Interviewer: The target is a phosphopantetheine attachment site from Eubacteriales, and the binder is a nanobody.

Target sequence: MEIKQVILKILSSNTEIGEKIHNIKEDESLLDYGMDSLQMMRTVVEIEKALDFKFCDEDLLTANFTSIGSILASVKSVLSDTENN

Starting nanobody: QVQLVESGGGVVQAGGSLRLSCAASGSTSGIEIMAWYRQAPGNVRRLVAAITKSKRLTNYEDSVRGRFTISRDNAENTVSLQMNSLKPEDTAIYYCNVELWNRPTGRFTSSWGQGTQVTVSS

Here is the predicted structure of the unmutated complex.
């Protein structure tokens, strides 16, 4: 399963966005669609569990989890570093 | 079945400090996020601060940033809120909250304490 599809499933199930997630562009703010800070924190936790990794401390900024694109970039950054080790 | 017990509330002068504590007991293994909310008279309950199990992600309401500090003790299943430079506007009932990950459903569920009153007088 593609990383993007995992993230979309998590966002759909754990936020008020729901199925609207499929109509949101990667660069759009999820805050504009009703995501709040607790839902963002839940999303971080669920991504770490689903992909069995931990985000780097530098990637754990709230701004990095406000769009589909920024979430994808943060996940890919961790997976790239893991492969190099 | 998680039980939450808050303590540390009370009456304090503006500019003062209080430390709230909340102990979780029961089926605590699923707790991922611990948080403090508050509800002022006539208002809805709003998030004050939250912290993840790893302690690497914290979030604060803008009005308390720099004055309040959330911390947790995972061995004791306790979350604390250090409240400094208190203002009359911080007067509210403060509620402990935990977010539990339910593996069978793949969803979070919430548990709440009964609340502790904080009153900040001029």
């Amino acid at each position: 399963m593609e990383i993007k599809q995992v993230i979309l499933k998590i966002l759909s199930s754990n936020t008020e966005i729901g199925e609207k997630i499929h109509n949101i562009k990667e660069d759009e703010s999820l805050l504009d669609y009703g995501m709040d800070s607790l839902q963002m924190m839940r999303t971080v936790v669920e991504i770490e569990k689903a992909l069995d990794f931990k985000f780097c401390d530098e990637d754990l900024l709230t701004a990095n989890f406000t769009s589909i694109g920024s979430i994808l970039a943060s996940v890919k950054s961790v997976l790239s570093d893991t492969e190099n080790n | 079945q998680v039980q939450l017990v808050e303590s540390g509330g009370g009456v304090v002068q503006a500019g003062g400090s209080l430390r709230l504590s909340c102990a979780a007991s029961g089926s605590t293994s699923g707790i991922e996020i611990m948080a403090w909310y508050r509800q002022a008279p006539g208002n809805v309950r709003r998030l004050v601060a939250a912290i993840t199990k790893s302690k690497r992600l914290t979030n604060y309401e803008d009005s308390v940033r720099g004055r309040f500090t959330i911390s947790r003790d995972n061995a004791e299943n306790t979350v604390s809120l250090q409240m400094n430079s208190l203002k009359p506007e911080d007067t509210a009932i403060y509620y402990c909250n935990v977010e539990l990950w339910n593996r069978p459903t793949g969803r979070f569920t919430s548990s709440w304490g009964q609340g502790t009153q904080v009153t900040v007088s001029s």

How does the starting design sit?

Designer: Every structure and outcome here is computed, and none is measured. Numbering runs sequentially along each chain, without an antibody scheme. The nanobody lies along a target helix, with its Ile33 against Leu38, Met41, Arg42 and Val45. Its Glu32, Arg56 and Glu99 form salt bridges with the target's Lys49, Glu48 and Asp57, and Arg42, respectively. In CDR3, Trp101 and Phe108 lean on the same helix.

Interviewer: Does the Ala50→Leu + Ile51→Trp + Arg56→Ile + Phe108→Gln mutant enhance binding?

Designer: No, predicted binding drops sharply, and no reliable pose emerges. In CDR2, Ala50 touches the target's Met41 and Ile51 grazes it, so larger side chains may crowd it. Isoleucine cannot make Arg56's salt bridges, and glutamine removes the ring lying on the target's Arg42 and Val45. Any of these could be responsible.

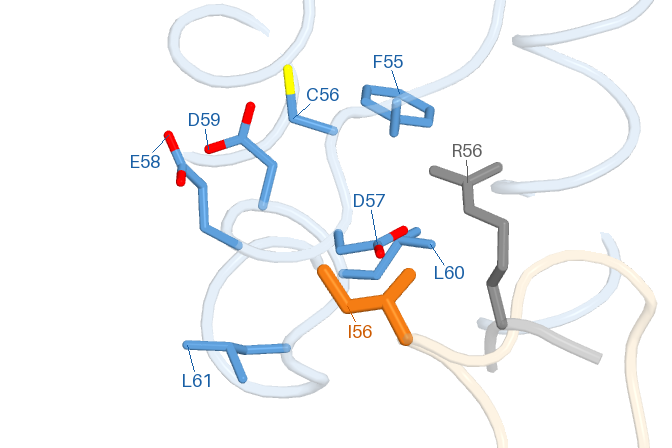
Arg56→Ile laid onto the earlier pose near target Phe55, Asp57 and Leu60, with the old side chain gray, the new one orange and target residues blue. These views use one predicted model apiece and draw its polar contacts as dashes; only those that persist from model to model count as bonds in the text.

Interviewer: What would you expect Trp101→Tyr to do to binding strength?

Designer: Probably nothing, by the prediction. Tyrosine rests on the target's Glu46 and Lys49 as tryptophan does, so either ring seems adequate. The binder's Gly106 gains a backbone hydrogen bond to target Asn14, while its Asn59 loses one to Ser37. The starting design remains the running best.

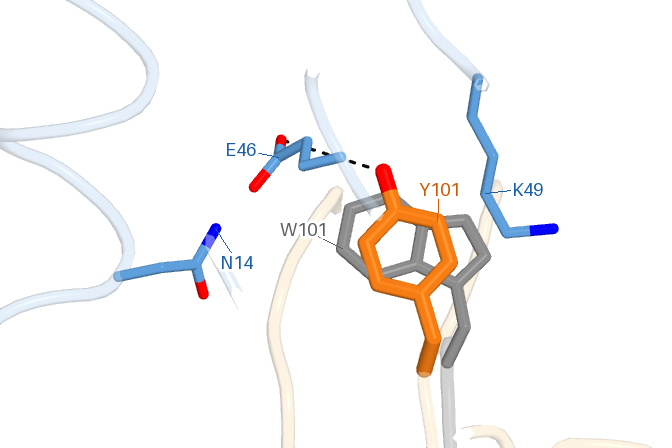
Trp101→Tyr with target Asn14, Glu46 and Lys49.

Interviewer: Can you tell me whether Glu99→Gln + Gly106→Lys + Phe108→Lys + Ser110→Asn damages the interface?

Designer: Yes, binding likely suffers badly, and the model cannot place the binder with confidence. These CDR3 substitutions neutralize the salt-bridge partner of the target's Arg42, remove the ring beside it and add lysines nearby. Repulsion is plausible, but no substitution is isolated.

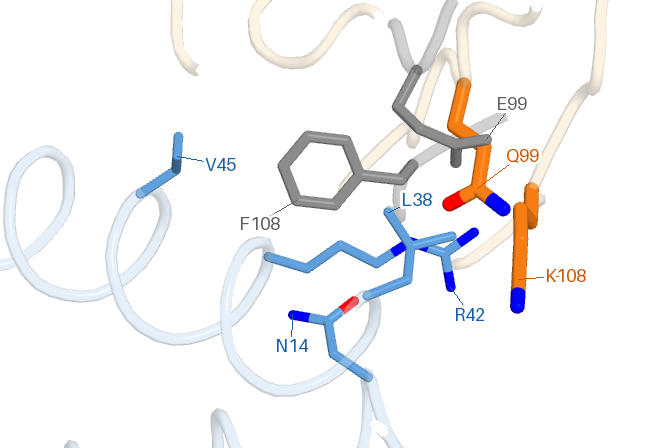
Phe108→Lys and Glu99→Gln laid onto the earlier pose, with target Leu38, Arg42 and Val45.

Interviewer: Does Arg56→Tyr + Thr58→Ile + Phe108→Ile + Ser110→Arg gain or lose affinity against the running best?

Designer: It loses a great deal of predicted affinity, leaving no dependable pose. Tyrosine lacks the charge that pairs Arg56 with the target's Glu48 and Asp57, and isoleucine lacks Phe108's flat face. Thr58 and Ser110 only brush the target, though an arginine at 110 could repel its Arg42. The causes cannot be separated.

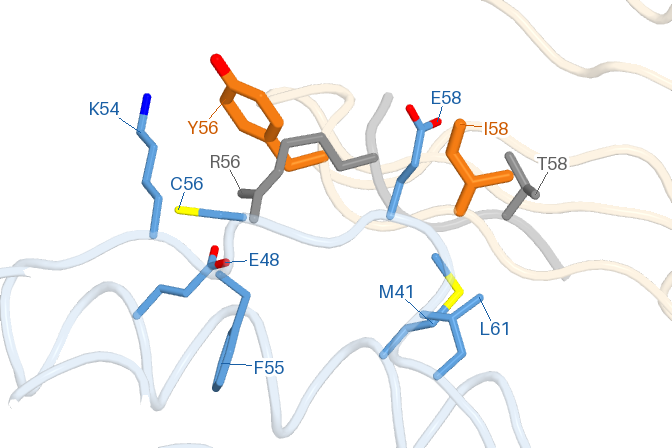
Arg56→Tyr and Thr58→Ile with target Met41, Glu48 and Phe55.

Interviewer: Does binding rise after Glu32→Tyr?

Designer: No, computed binding falls steeply, and the pose becomes uncertain. Glu32, in CDR1, lies against the target's Val45 and pairs with Lys49. Tyrosine is bulkier and uncharged, so I infer that the salt bridge, the fit or both matter.

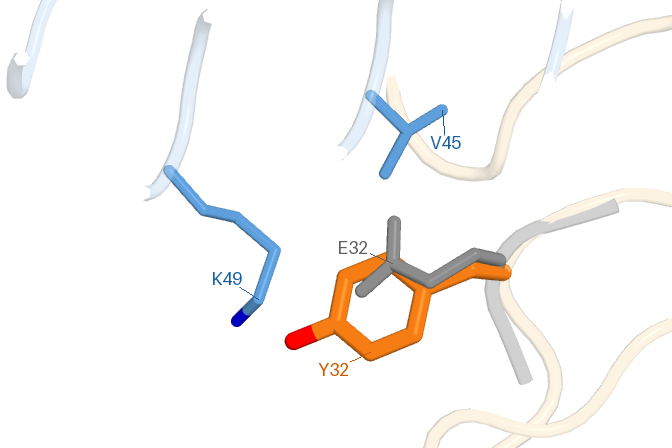
Glu32→Tyr with target Val45 and Lys49.

Interviewer: Does Glu32→Arg favour or disfavour binding?

Designer: It strongly disfavours predicted binding, again without a trustworthy pose. Arginine puts a positive charge where the target's Lys49 had a negative partner, probably turning attraction into repulsion.

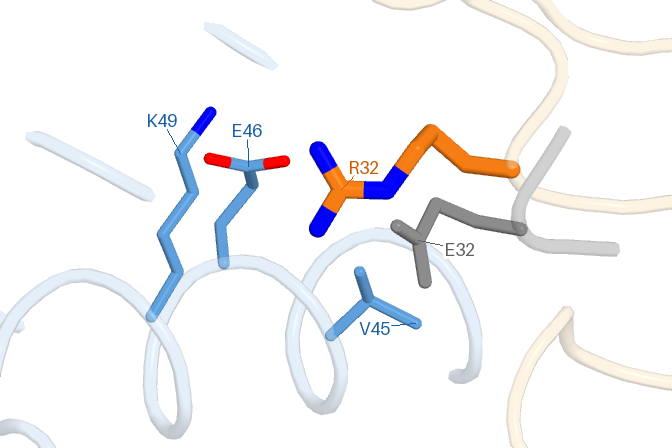
Glu32→Arg with target Val45, Glu46 and Lys49.

Interviewer: Does Arg56→Tyr + Trp101→Glu + Gly106→Lys + Phe108→Tyr enhance binding?

Designer: No, modelled binding is far weaker, and no clear pose forms. Arg56's charge is gone, and a glutamate replaces the ring next to the target's acidic Glu46. Lysine adds bulk where Gly106 skims the target. With so much changing, this says little about tyrosine at 108.

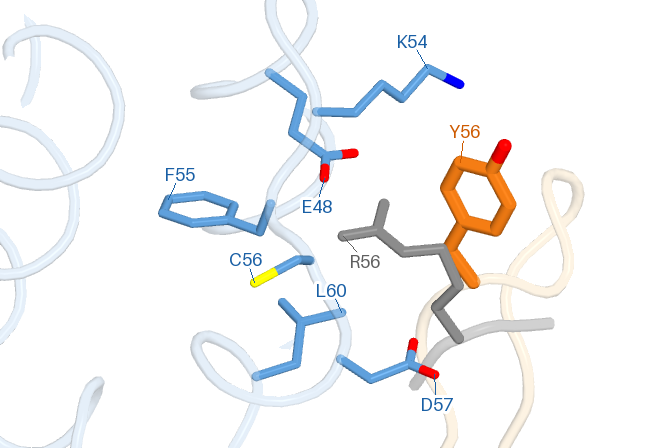
Arg56→Tyr with target Glu48, Phe55, Asp57 and Leu60.

Interviewer: What should Phe108→Trp do to binding strength?

Designer: Probably strengthen it, and by a large predicted margin. Tryptophan keeps phenylalanine's contacts with the target's Arg42 and Val45, then extends to Glu46, which it both touches and hydrogen bonds. Its broader ring and its NH donor, which phenylalanine lacks, plausibly explain the gain. This mutant becomes the running best.

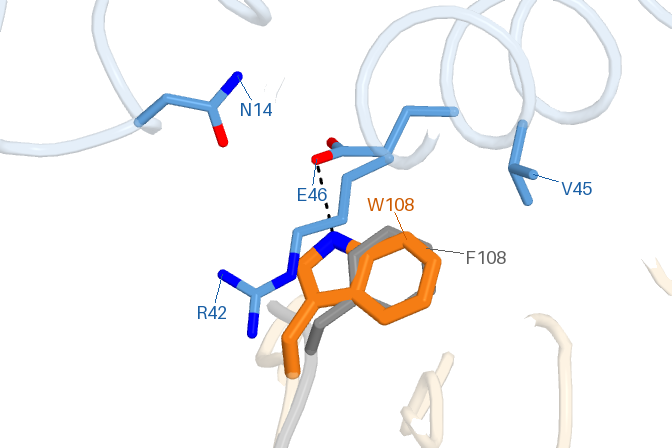
Phe108→Trp with target Asn14, Arg42, Val45 and Glu46.

Interviewer: Does Ile33→Trp damage the interface?

Designer: Yes, binding likely suffers severely, with no credible pose. The binder's Ile33 already nestles among the target's Leu38, Met41, Arg42 and Val45. Tryptophan is probably too large for that central spot.

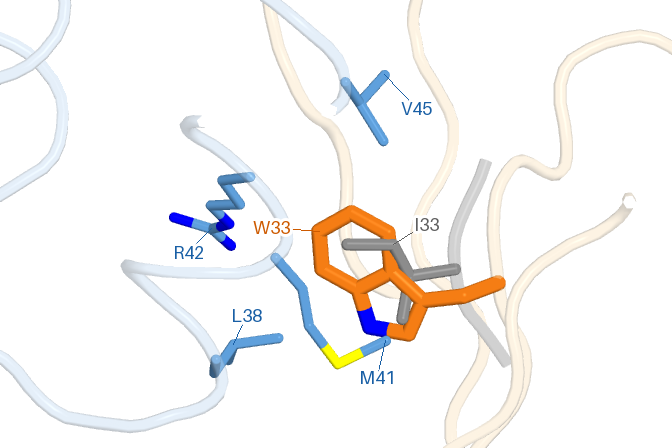
Ile33→Trp with target Leu38, Met41, Arg42 and Val45.

Interviewer: Does Leu57→Gln gain or lose affinity?

Designer: Neither; predicted affinity is about conserved. Glutamine keeps this CDR2 position against the target's Met41 and Val44 but lets go of Leu60. The binder's Ile33 also slips off Val45, and its Asn59 loses the hydrogen bond to Ser37. Those losses apparently cost little, and the running best stands.

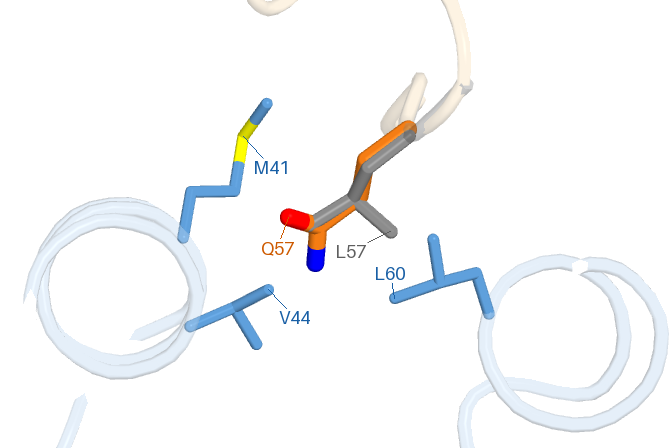
Leu57→Gln with target Met41, Val44 and Leu60.

Interviewer: Does binding rise after Glu32→Gln + Arg56→Ser + Arg103→Pro + Trp108→Phe?

Designer: No, it falls a long way in the model, which finds no convincing pose. The mutant gives up the salt bridges at binder positions 32 and 56, along with Trp108's hydrogen bond to the target's Glu46. Arg103 has no lasting target contact, although proline could reshape CDR3.

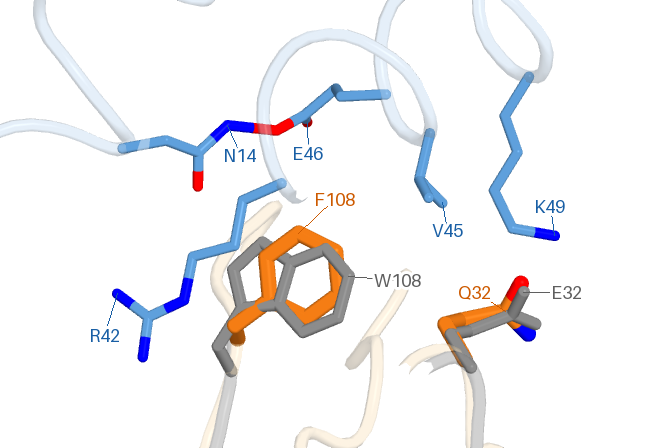
Trp108→Phe and Glu32→Gln with target Arg42, Val45, Glu46 and Lys49.

Interviewer: Does Thr52→Gln favour or disfavour binding?

Designer: It disfavours predicted binding. Thr52, in CDR2, only grazes the target's Met41 and Val45. The longer glutamine settles on Val45, while the binder's Ile33 loses its hold there. Crowding is possible, but Leu57→Gln sheds that same Ile33 contact at no evident cost, so the contacts do not fully explain this.

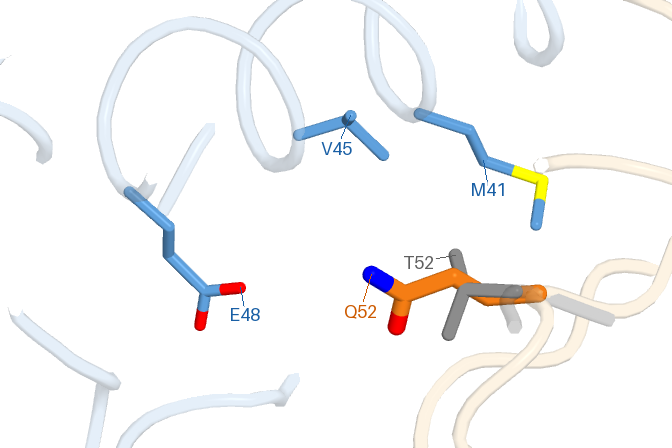
Thr52→Gln with target Met41, Val45 and Glu48.

Interviewer: Does Ala50→Met + Arg56→Trp + Asn59→Ser + Trp101→Tyr enhance binding?

Designer: No, it reduces predicted binding, though a pose survives. Met50 spreads over the target's Ser37, Leu38 and Met41, and Tyr101 adds a hydrogen bond to Glu46. Trp56 hydrogen bonds to the target's Glu48 and the Phe55 backbone, and lies on Phe55, Cys56 and Phe65. But arginine's salt bridges are gone, Ser59 does not keep the hydrogen bond to Ser37, and the binder's Ile33 leaves Leu38. The new contacts seem not to repay the losses.

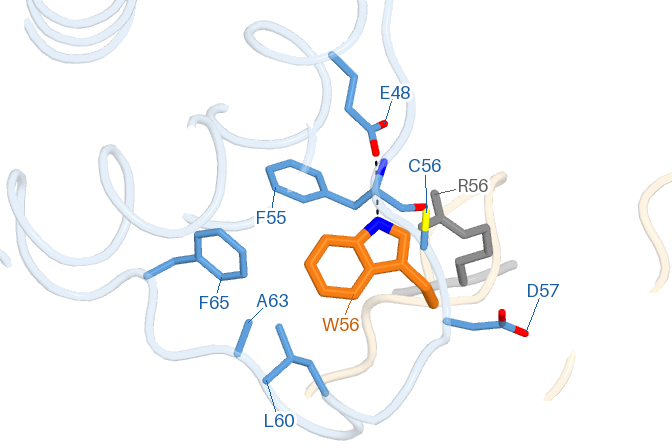
Arg56→Trp with target Glu48, Phe55, Cys56, Asp57 and Phe65.

Interviewer: What would you expect from Glu32→Asp + Ile33→Arg + Ile51→Val + Thr58→Arg?

Designer: Probably much weaker binding, as the prediction yields no firm pose. Aspartate keeps the charge but may fall short of the target's Lys49. Arginine at 33 pushes a positive charge into a largely nonpolar patch beside the target's Arg42. Positions 51 and 58 hardly meet the target, but none of the substitutions can be singled out.

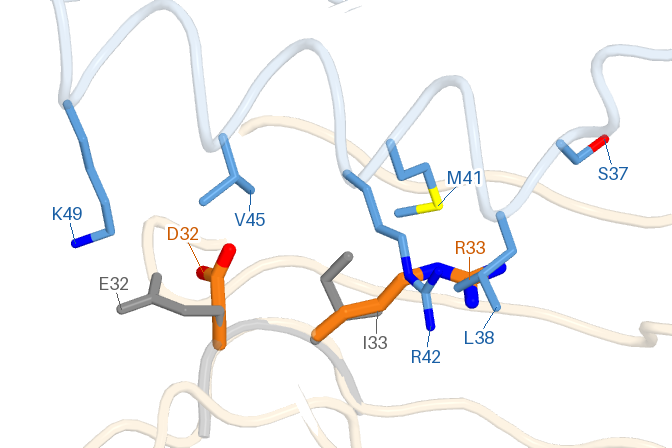
Ile33→Arg and Glu32→Asp laid onto the earlier pose, with target Leu38, Met41, Arg42, Val45 and Lys49.

Interviewer: Does Glu32→Thr damage the interface?

Designer: Yes, binding likely suffers heavily, and the binder has no well-defined placement. Threonine is small, so excess bulk cannot be the whole story at 32. What threonine, tyrosine and arginine all lack is a carboxylate for the target's Lys49, which points to that salt bridge.

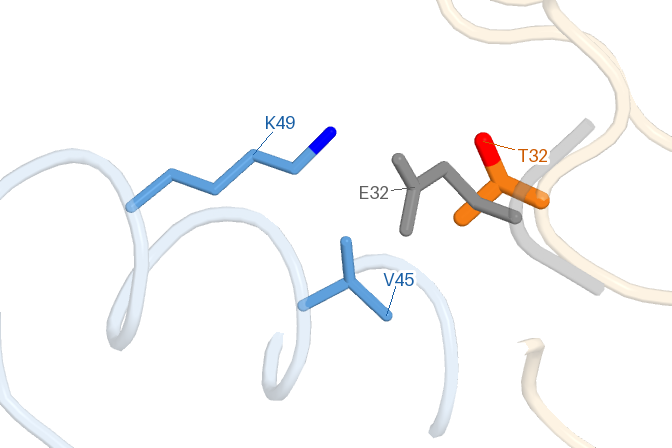
Glu32→Thr with target Val45 and Lys49.

Interviewer: Does Lys55→Glu + Leu57→Phe + Glu99→Gln + Arg103→Asp gain or lose affinity?

Designer: It gains predicted affinity and becomes the running best. Phe57 keeps leucine's contacts with the target's Met41, Val44 and Leu60 and reaches on to Leu61, Thr62 and Phe65. The binder's Asn59 now touches Met41 too. Gln99 stays on the target's Leu38 and trades the Arg42 salt bridge for a hydrogen bond. Positions 55 and 103 make no steady contact before or after. Fuller coverage of the hydrophobic patch is a plausible reason, but the gain belongs to the whole set.

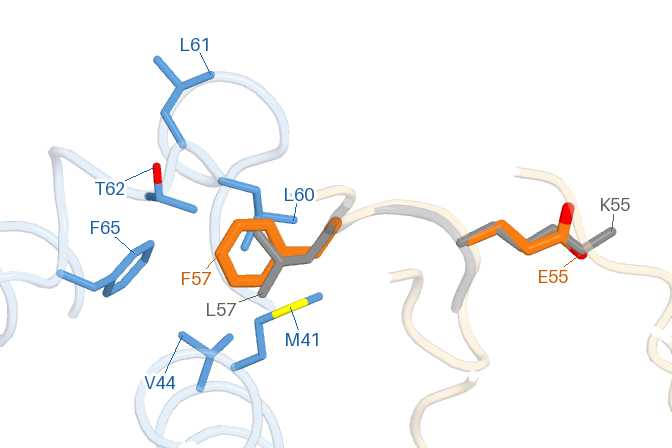
Leu57→Phe and Lys55→Glu with target Met41, Val44, Leu60, Leu61, Thr62 and Phe65.

Interviewer: Which design is best overall?

Designer: That last mutant, which carries Lys55→Glu + Leu57→Phe + Glu99→Gln + Arg103→Asp + Phe108→Trp. Its predicted binding is far better than the start's, and its modelled interface is confident.

Final nanobody: QVQLVESGGGVVQAGGSLRLSCAASGSTSGIEIMAWYRQAPGNVRRLVAAITKSERFTNYEDSVRGRFTISRDNAENTVSLQMNSLKPEDTAIYYCNVQLWNDPTGRWTSSWGQGTQVTVSS

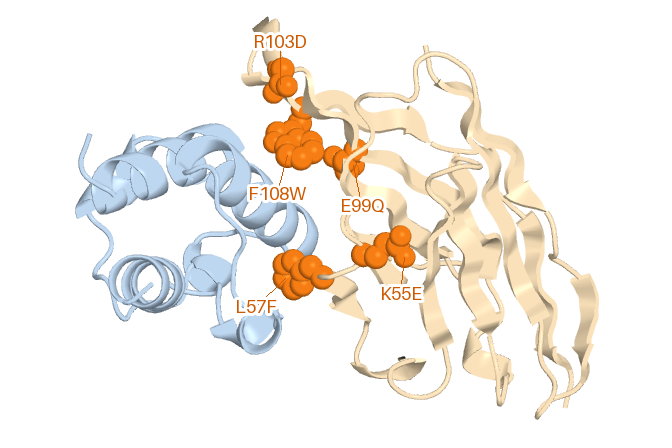
The final complex, with the target pale blue, the binder pale orange and side chains that differ from the start as orange spheres.

Interviewer: What does this target want from a binder?

Designer: The predictions favour a compact hydrophobic side chain, isoleucine, at binder position 33, and glutamate at 32 to meet the target's Lys49. They favour tryptophan at 108, covering the target's Arg42 and Val45 and hydrogen bonding to Glu46 and, in the final design, Asn14. Arginine at 56 suits the target's Glu48 and Asp57; every mutant replacing it fares worse, though always alongside other substitutions.

Phenylalanine at 57 fits the target's hydrophobic patch from Met41 to Phe65, in a design where glutamine at 99 suffices for Arg42. Position 101 accepts tryptophan or tyrosine. The predictions argue against removing the acid at 32, putting a bulky ring at 33 or lengthening Thr52 to glutamine, and, less certainly, against adding positive charge near the target's Arg42.